Scientist: The target is a lipid/polyisoprenoid-binding YceI-like domain-containing protein from Streptomycetaceae, and the design is a 71-residue helical minibinder.

Target sequence: MPLAAGEYEIGPETGRLLVRTFRQGVAARVGHDLLIEAARWEGQVVVSADSATPPTVSVTVDLGALKVLEGTGGVKPLSNGDLRQIHQTMRKMLRTDRHPHAAFTSTAVEIHDDTATVEGDLTLAGRTHPQRLEIQQRDEATLAGTTSVVQSRWGIKPYSGFLGALKLRDAVDIEFTVSLPAR

Starting binder: QSAAEEVDRKGRKLMQNPGFEKYLEKNPEIQRKLFKLLEDAFKKGASDEELDQIIYRFLQEAYRKYKEENR

The two are predicted to dock like this:
Amino acid sequence: MPLAAGEYEIGPETGRLLVRTFRQGVAARVGHDLLIEAARWEGQVVVSADSATPPTVSVTVDLGALKVLEGTGGVKPLSNGDLRQIHQTMRKMLRTDRHPHAAFTSTAVEIHDDTATVEGDLTLAGRTHPQRLEIQQRDEATLAGTTSVVQSRWGIKPYSGFLGALKLRDAVDIEFTVSLPAR
Amino acid sequence: QSAAEEVDRKGRKLMQNPGFEKYLEKNPEIQRKLFKLLEDAFKKGASDEELDQIIYRFLQEAYRKYKEENR
Repeated sequence: MPLAAGEYEIGPETGRLLVRTFRQGVAARVGHDLLIEAARWEGQVVVSADSATPPTVSVTVDLGALKVLEGTGGVKPLSNGDLRQIHQTMRKMLRTDRHPHAAFTSTAVEIHDDTATVEGDLTLAGRTHPQRLEIQQRDEATLAGTTSVVQSRWGIKPYSGFLGALKLRDAVDIEFTVSLPAR
Repeated sequence: QSAAEEVDRKGRKLMQNPGFEKYLEKNPEIQRKLFKLLEDAFKKGASDEELDQIIYRFLQEAYRKYKEENR
């Protein structure tokens, strides 16, 4: 994974950050799996000229700018009213009025050919816990990554509706891509 | 409003039973029956309160069968 030394700014203009949620429960068929995009986020990747010094990564996400792109399944398609309710529920559950941003700061990076693991501290909803990202190089300029966030670890109760018969899986999947131009 | 809150509370208490929750997960026929019941209710324009009542009655019946099968 050869990146030229330098500081790289990343964000929605050069990448995407997506969240997938999954329905569970006896009434799961009535609900939807959701694809959500973070519309506002920014980050920095710093690559040292010294090959013995690992890269560093930091990212800040505006949780008030999470937006449902699509829902699959369910007894009926999601209406605009349903989407407004989902967005309101997300902001309430994430407590965005008091904790408007999620932040990730790397603590270790291991690179193996076209893959890497990034360990770091994720601050979400006022709590900080370790989080690991799995990175794969797609081409010379594009990195793709994944991680799975267990909501309850940050004190976030997964959504539960229909008397508890429909709920979200505790772990949500995060997918992201970034393009890093040649220096 | 108070009646709707009581239905919600009672239903959620049933669903917090780990044995009952596992029973429901292991029985796809129960899941299909609930989906069909709710699909029909949506087609008839059921309110949120009506949906909750339908779900609660369904869960009560399923719980009774669960208890019979587990003594």

What is the site like?

Colleague: It is largely hydrophobic. The target presents V26 and A27 in a loop, R29 and V30 in a helix, and further loops around V75 and from S160 to K167. Nothing here is measured in a lab: both structures and outcomes are computed.

Scientist: Each design is compared with the parent, the best so far. What do D52W and I55V do to the starting binder?

Colleague: Predicted binding is much weaker. In the parent, both helix 4 residues touch target L163, and I55 also meets F162. The variant has no reliable pose. Tryptophan may crowd the loop, or valine may cover it less well, but the effects can't be separated.

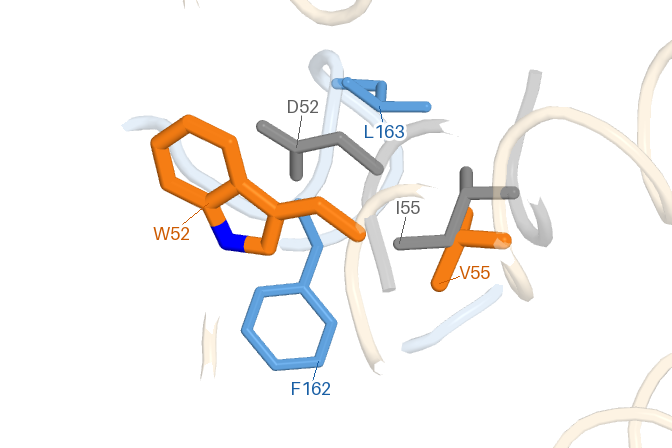
Binder edits D52W and I55V beside target F162 and L163, with old side chains gray, new ones orange and target residues blue. In every panel, a dashed line is a polar contact in that particular model; the discussion ignores those that don't recur across predictions.

Scientist: How about E39K with D52N?

Colleague: That design ranks higher and becomes the parent. Position 39 in helix 3 still touches target V75, and 52 still touches L163. Binder D8 and L51 gain contacts with L163 and F162 respectively, while Y56 loosens from L163. Removing negative charge beside hydrophobic residues may help, though neither edit can be credited alone.

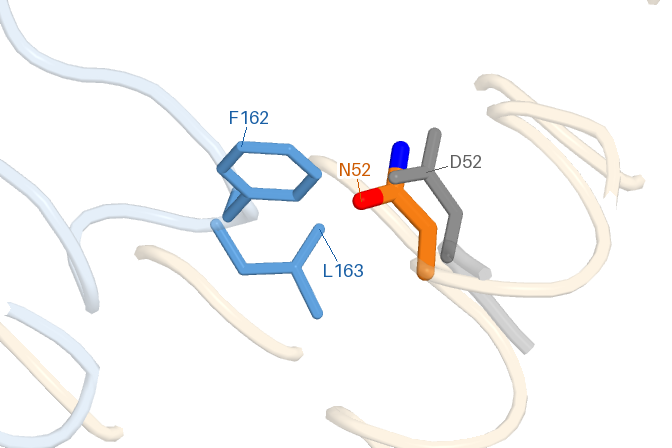
Binder edit D52N with target F162 and L163.

Scientist: And E21M with L38Q?

Colleague: The pair is predicted to be very damaging. Methionine in helix 2 gives up E21's salt bridge to target K167 and only grazes V26. Glutamine in helix 3 keeps leucine's contact with target V30, but puts a polar amide against it. Binder L51 also leaves F162, while M15 gains A165.

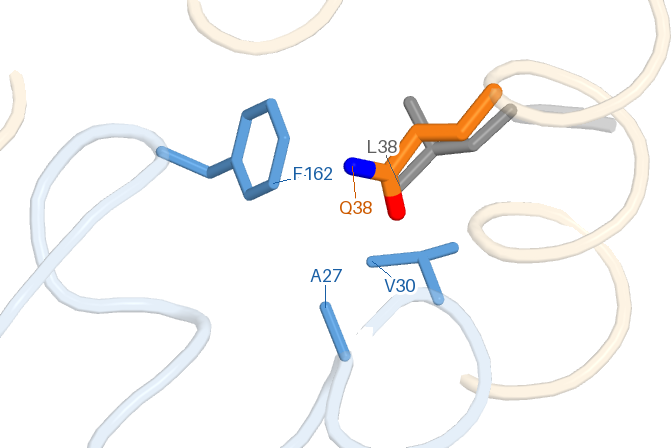
Binder edit L38Q with target A27, V30 and F162.

Scientist: What happens with E21S and I30V?

Colleague: Predicted binding is essentially unchanged, so the parent stays. Serine loses the K167 salt bridge, binder M15 leaves G164, and position 30 in helix 3 brushes target V26 as before. The bridge looks dispensable, which suggests L38Q is the costlier edit in the previous design.

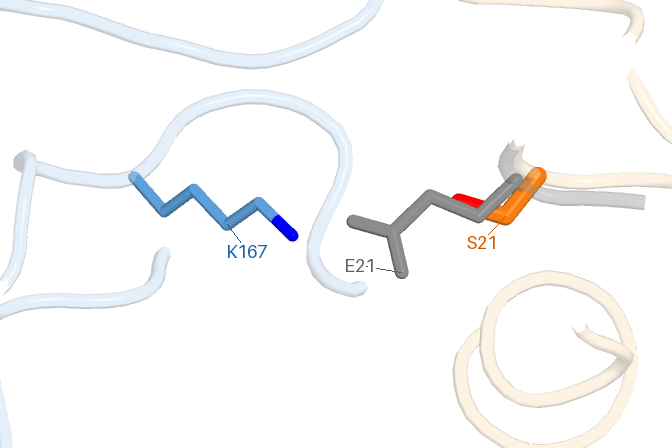
Binder edit E21S with target K167.

Scientist: What about L38E with L51I?

Colleague: It comes out far behind in the prediction, without a dependable pose. In the parent, L38 rests on target V30, and L51 in helix 4 on F162. Burying a carboxylate against valine would be costly, although isoleucine's different branching could also contribute.

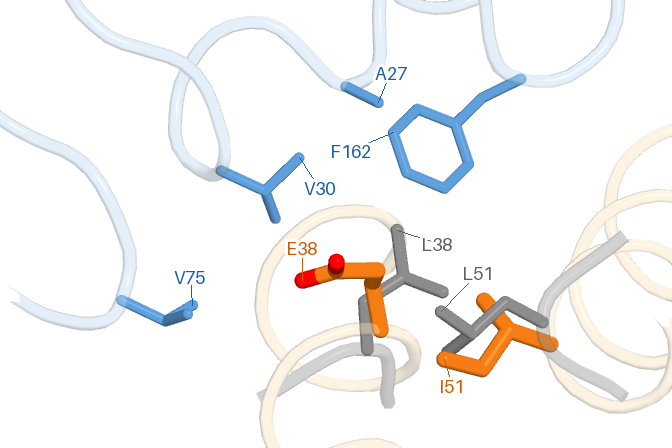
Binder edits L38E and L51I, laid onto the parent's pose, with target A27, V30, V75 and F162.

Scientist: Does R57E change anything?

Colleague: It is predicted to be tolerated, with no real gain. Neither side chain at this helix 4 position keeps contact with the target, presumably why reversing the charge matters little.

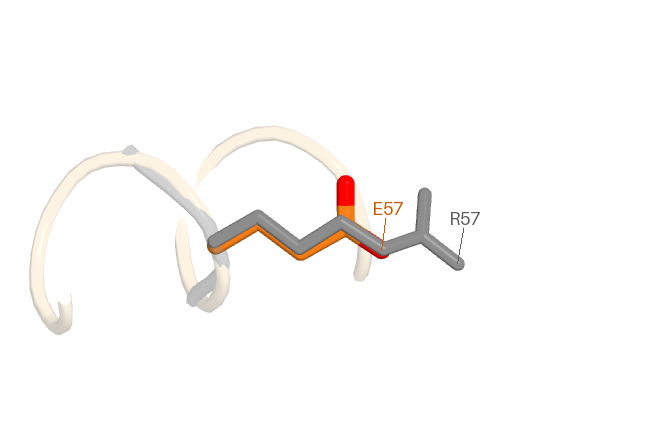
Binder edit R57E, with no target residue close enough to draw.

Scientist: How do I30L and Q31M fare?

Colleague: They rank far lower, and the pose becomes uncertain. In the parent's helix 3, Q31 lies against target V26 and I30 just skims it. Hydrophobic replacements seem reasonable there, so the contacts don't explain this result.

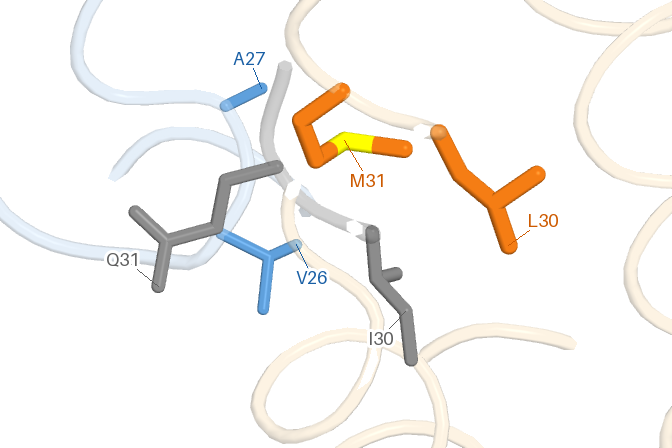
Binder edits I30L and Q31M with target V26 and A27.

Scientist: And Y56L?

Colleague: The design ranks level with the parent. Tyrosine and leucine at this helix 4 position both make only glancing contact with target L163, so the ring seems to contribute little.

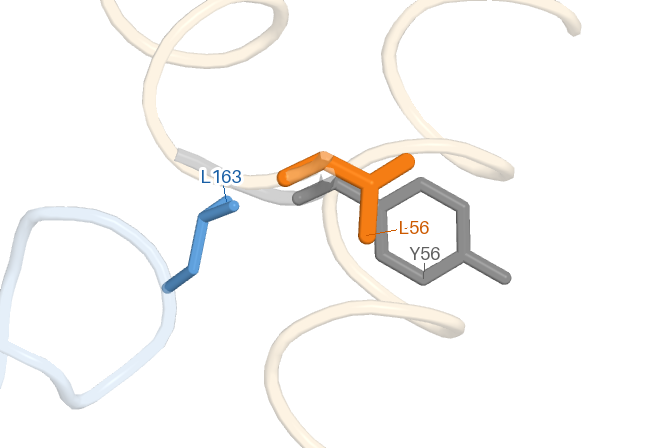
Binder edit Y56L with target L163.

Scientist: What does F42I do?

Colleague: Predicted binding is stronger, and the edit is carried forward. Isoleucine in helix 3 keeps phenylalanine's contacts with target V30 and V75 and adds K76. Binder K43 now reaches V75 as F35 leaves it, and D48 and N52 meet F162. The smaller, branched side chain may let helices 3 and 4 settle more snugly against the loops.

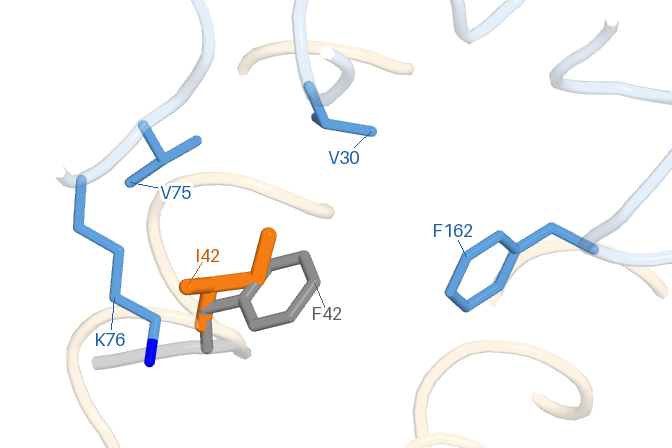
Binder edit F42I with target V30, V75, K76 and F162.

Scientist: What about R12M with L24A?

Colleague: Predicted binding is sharply reduced, and the binder can't be placed with confidence. The parent's R12, in helix 1, hydrogen-bonds to target S160, including its backbone, and lies against L163. Methionine can't replace those bonds. Alanine also shortens L24, which touches V26 from helix 2, so either loss could matter.

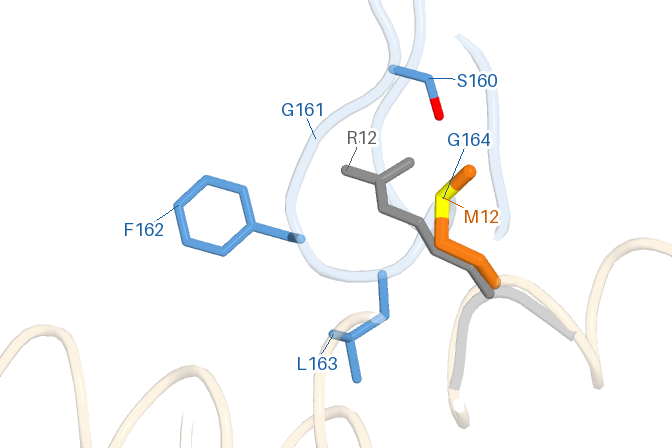
Binder edit R12M, laid onto the parent's pose, with target S160 through G164.

Scientist: And K39A with N52V?

Colleague: Together they are predicted to be highly damaging, leaving no trustworthy pose. In the parent, K39 touches target V75, and N52 meets F162 and L163. Alanine may be too short to reach V75, and valine's branching near the backbone may suit helix 4 poorly. The cause remains open.

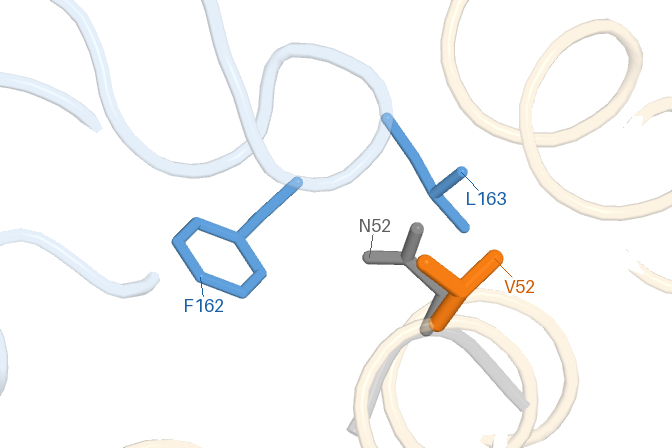
Binder edit N52V, laid onto the parent's pose, with target F162 and L163.

Scientist: How does Y56F compare?

Colleague: It comes out about even in the prediction. With or without the hydroxyl, the ring only brushes target L163. Like Y56L, this suggests a permissive position at the interface's edge.

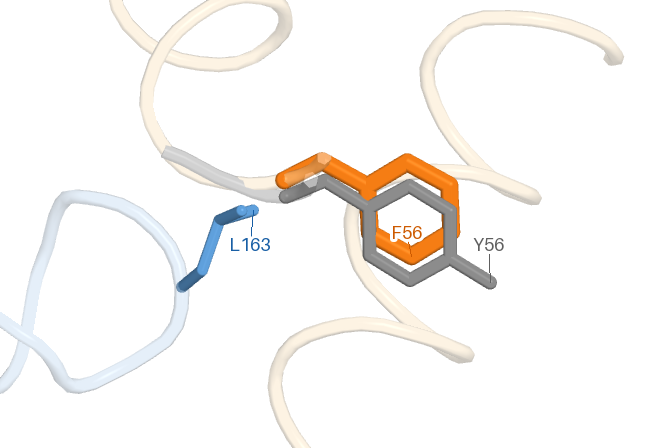
Binder edit Y56F with target L163.

Scientist: What about I55T?

Colleague: It is predicted to be tolerated, and the parent stays. Threonine, branched like isoleucine, retains the contacts with target F162 and L163. Binder L38 gains F162 while D48 and N52 lose it. Since a smaller residue works here, D52W becomes the likelier problem in the first design, although the parents differ.

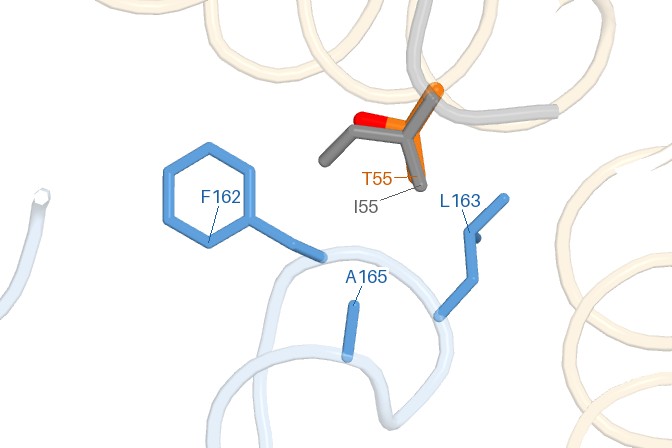
Binder edit I55T with target F162, L163 and A165.

Scientist: And F35Q?

Colleague: That design ranks lower. Phenylalanine in helix 3 lies across target R29 and V30. Glutamine keeps R29 and adds a hydrogen bond to the V26 backbone, but loses V30, and binder L34 leaves A27. The new bond apparently doesn't repay the lost hydrophobic packing.

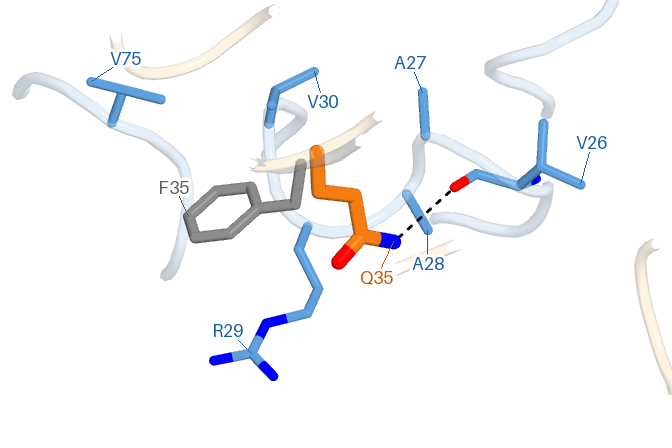
Binder edit F35Q with target V26 through V30 and V75.

Scientist: What do Q31E and F58V do?

Colleague: Predicted binding is improved, making this the new parent. Glutamate keeps glutamine's contact with target V26 and adds a salt bridge to R29, while binder L24 leaves V26. Position 58 in helix 4 has no lasting target contact either way. The bridge is a plausible reason, but an indirect effect of F58V can't be excluded.

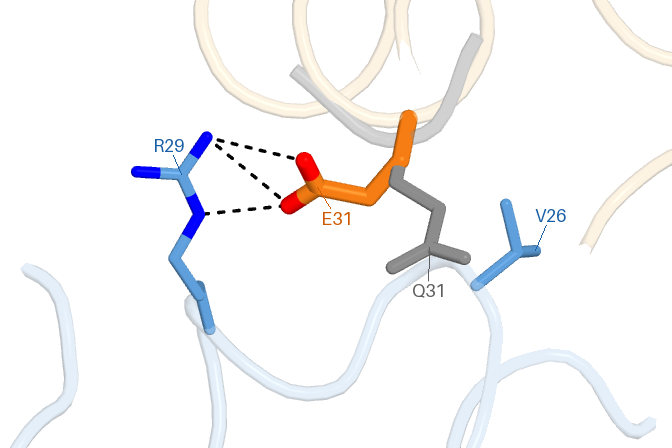
Binder edit Q31E with target V26 and R29.

Scientist: How about D8E?

Colleague: Predicted binding is about the same, so the edit isn't kept. Both acids touch target L163 from helix 1, and the extra methylene brings no new partner.

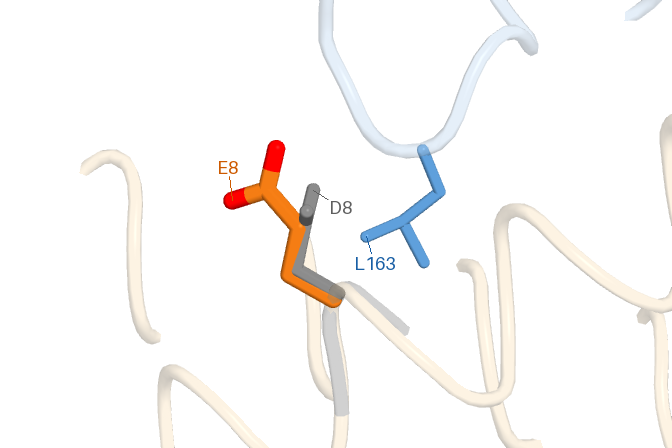
Binder edit D8E with target L163.

Scientist: Which design is best overall?

Colleague: The one carrying Q31E, E39K, F42I, D52N and F58V. It ranks far higher than the start, with a confidently predicted interface.

Its sequence: QSAAEEVDRKGRKLMQNPGFEKYLEKNPEIERKLFKLLKDAIKKGASDEELNQIIYRVLQEAYRKYKEENR

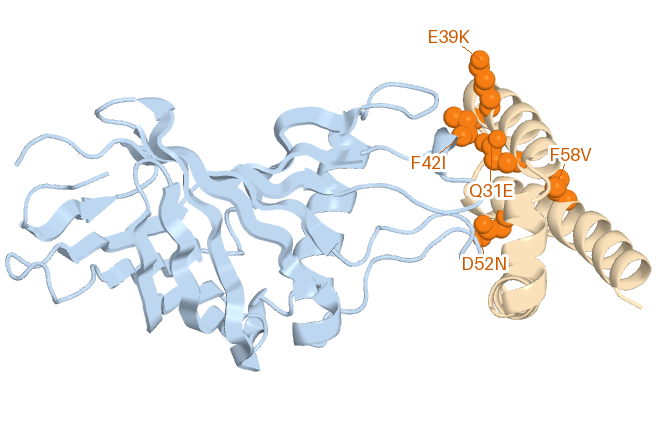
The final complex, with the target pale blue, the binder pale orange and side chains that differ from the start as orange spheres.

Scientist: So what does this target want from a binder?

Colleague: The predictions favor a hydrophobic face on helix 3: L34 against target V26 and A27, F35 and L38 on V30, and isoleucine rather than phenylalanine at 42, reaching V75 and K76. Helix 4 covers target F162 and L163 with L51, N52 and I55, where threonine also serves. The clearest single-edit evidence is at 35 and 42.

From paired edits, they tentatively favor glutamate at 31 for target R29, lysine at 39 beside V75, and arginine at 12 for S160. Binder positions 8, 21, 56 and 57 accept some change. They argue against glutamine at 35 and, less certainly, against polar or charged residues at 38 and tryptophan or valine at 52.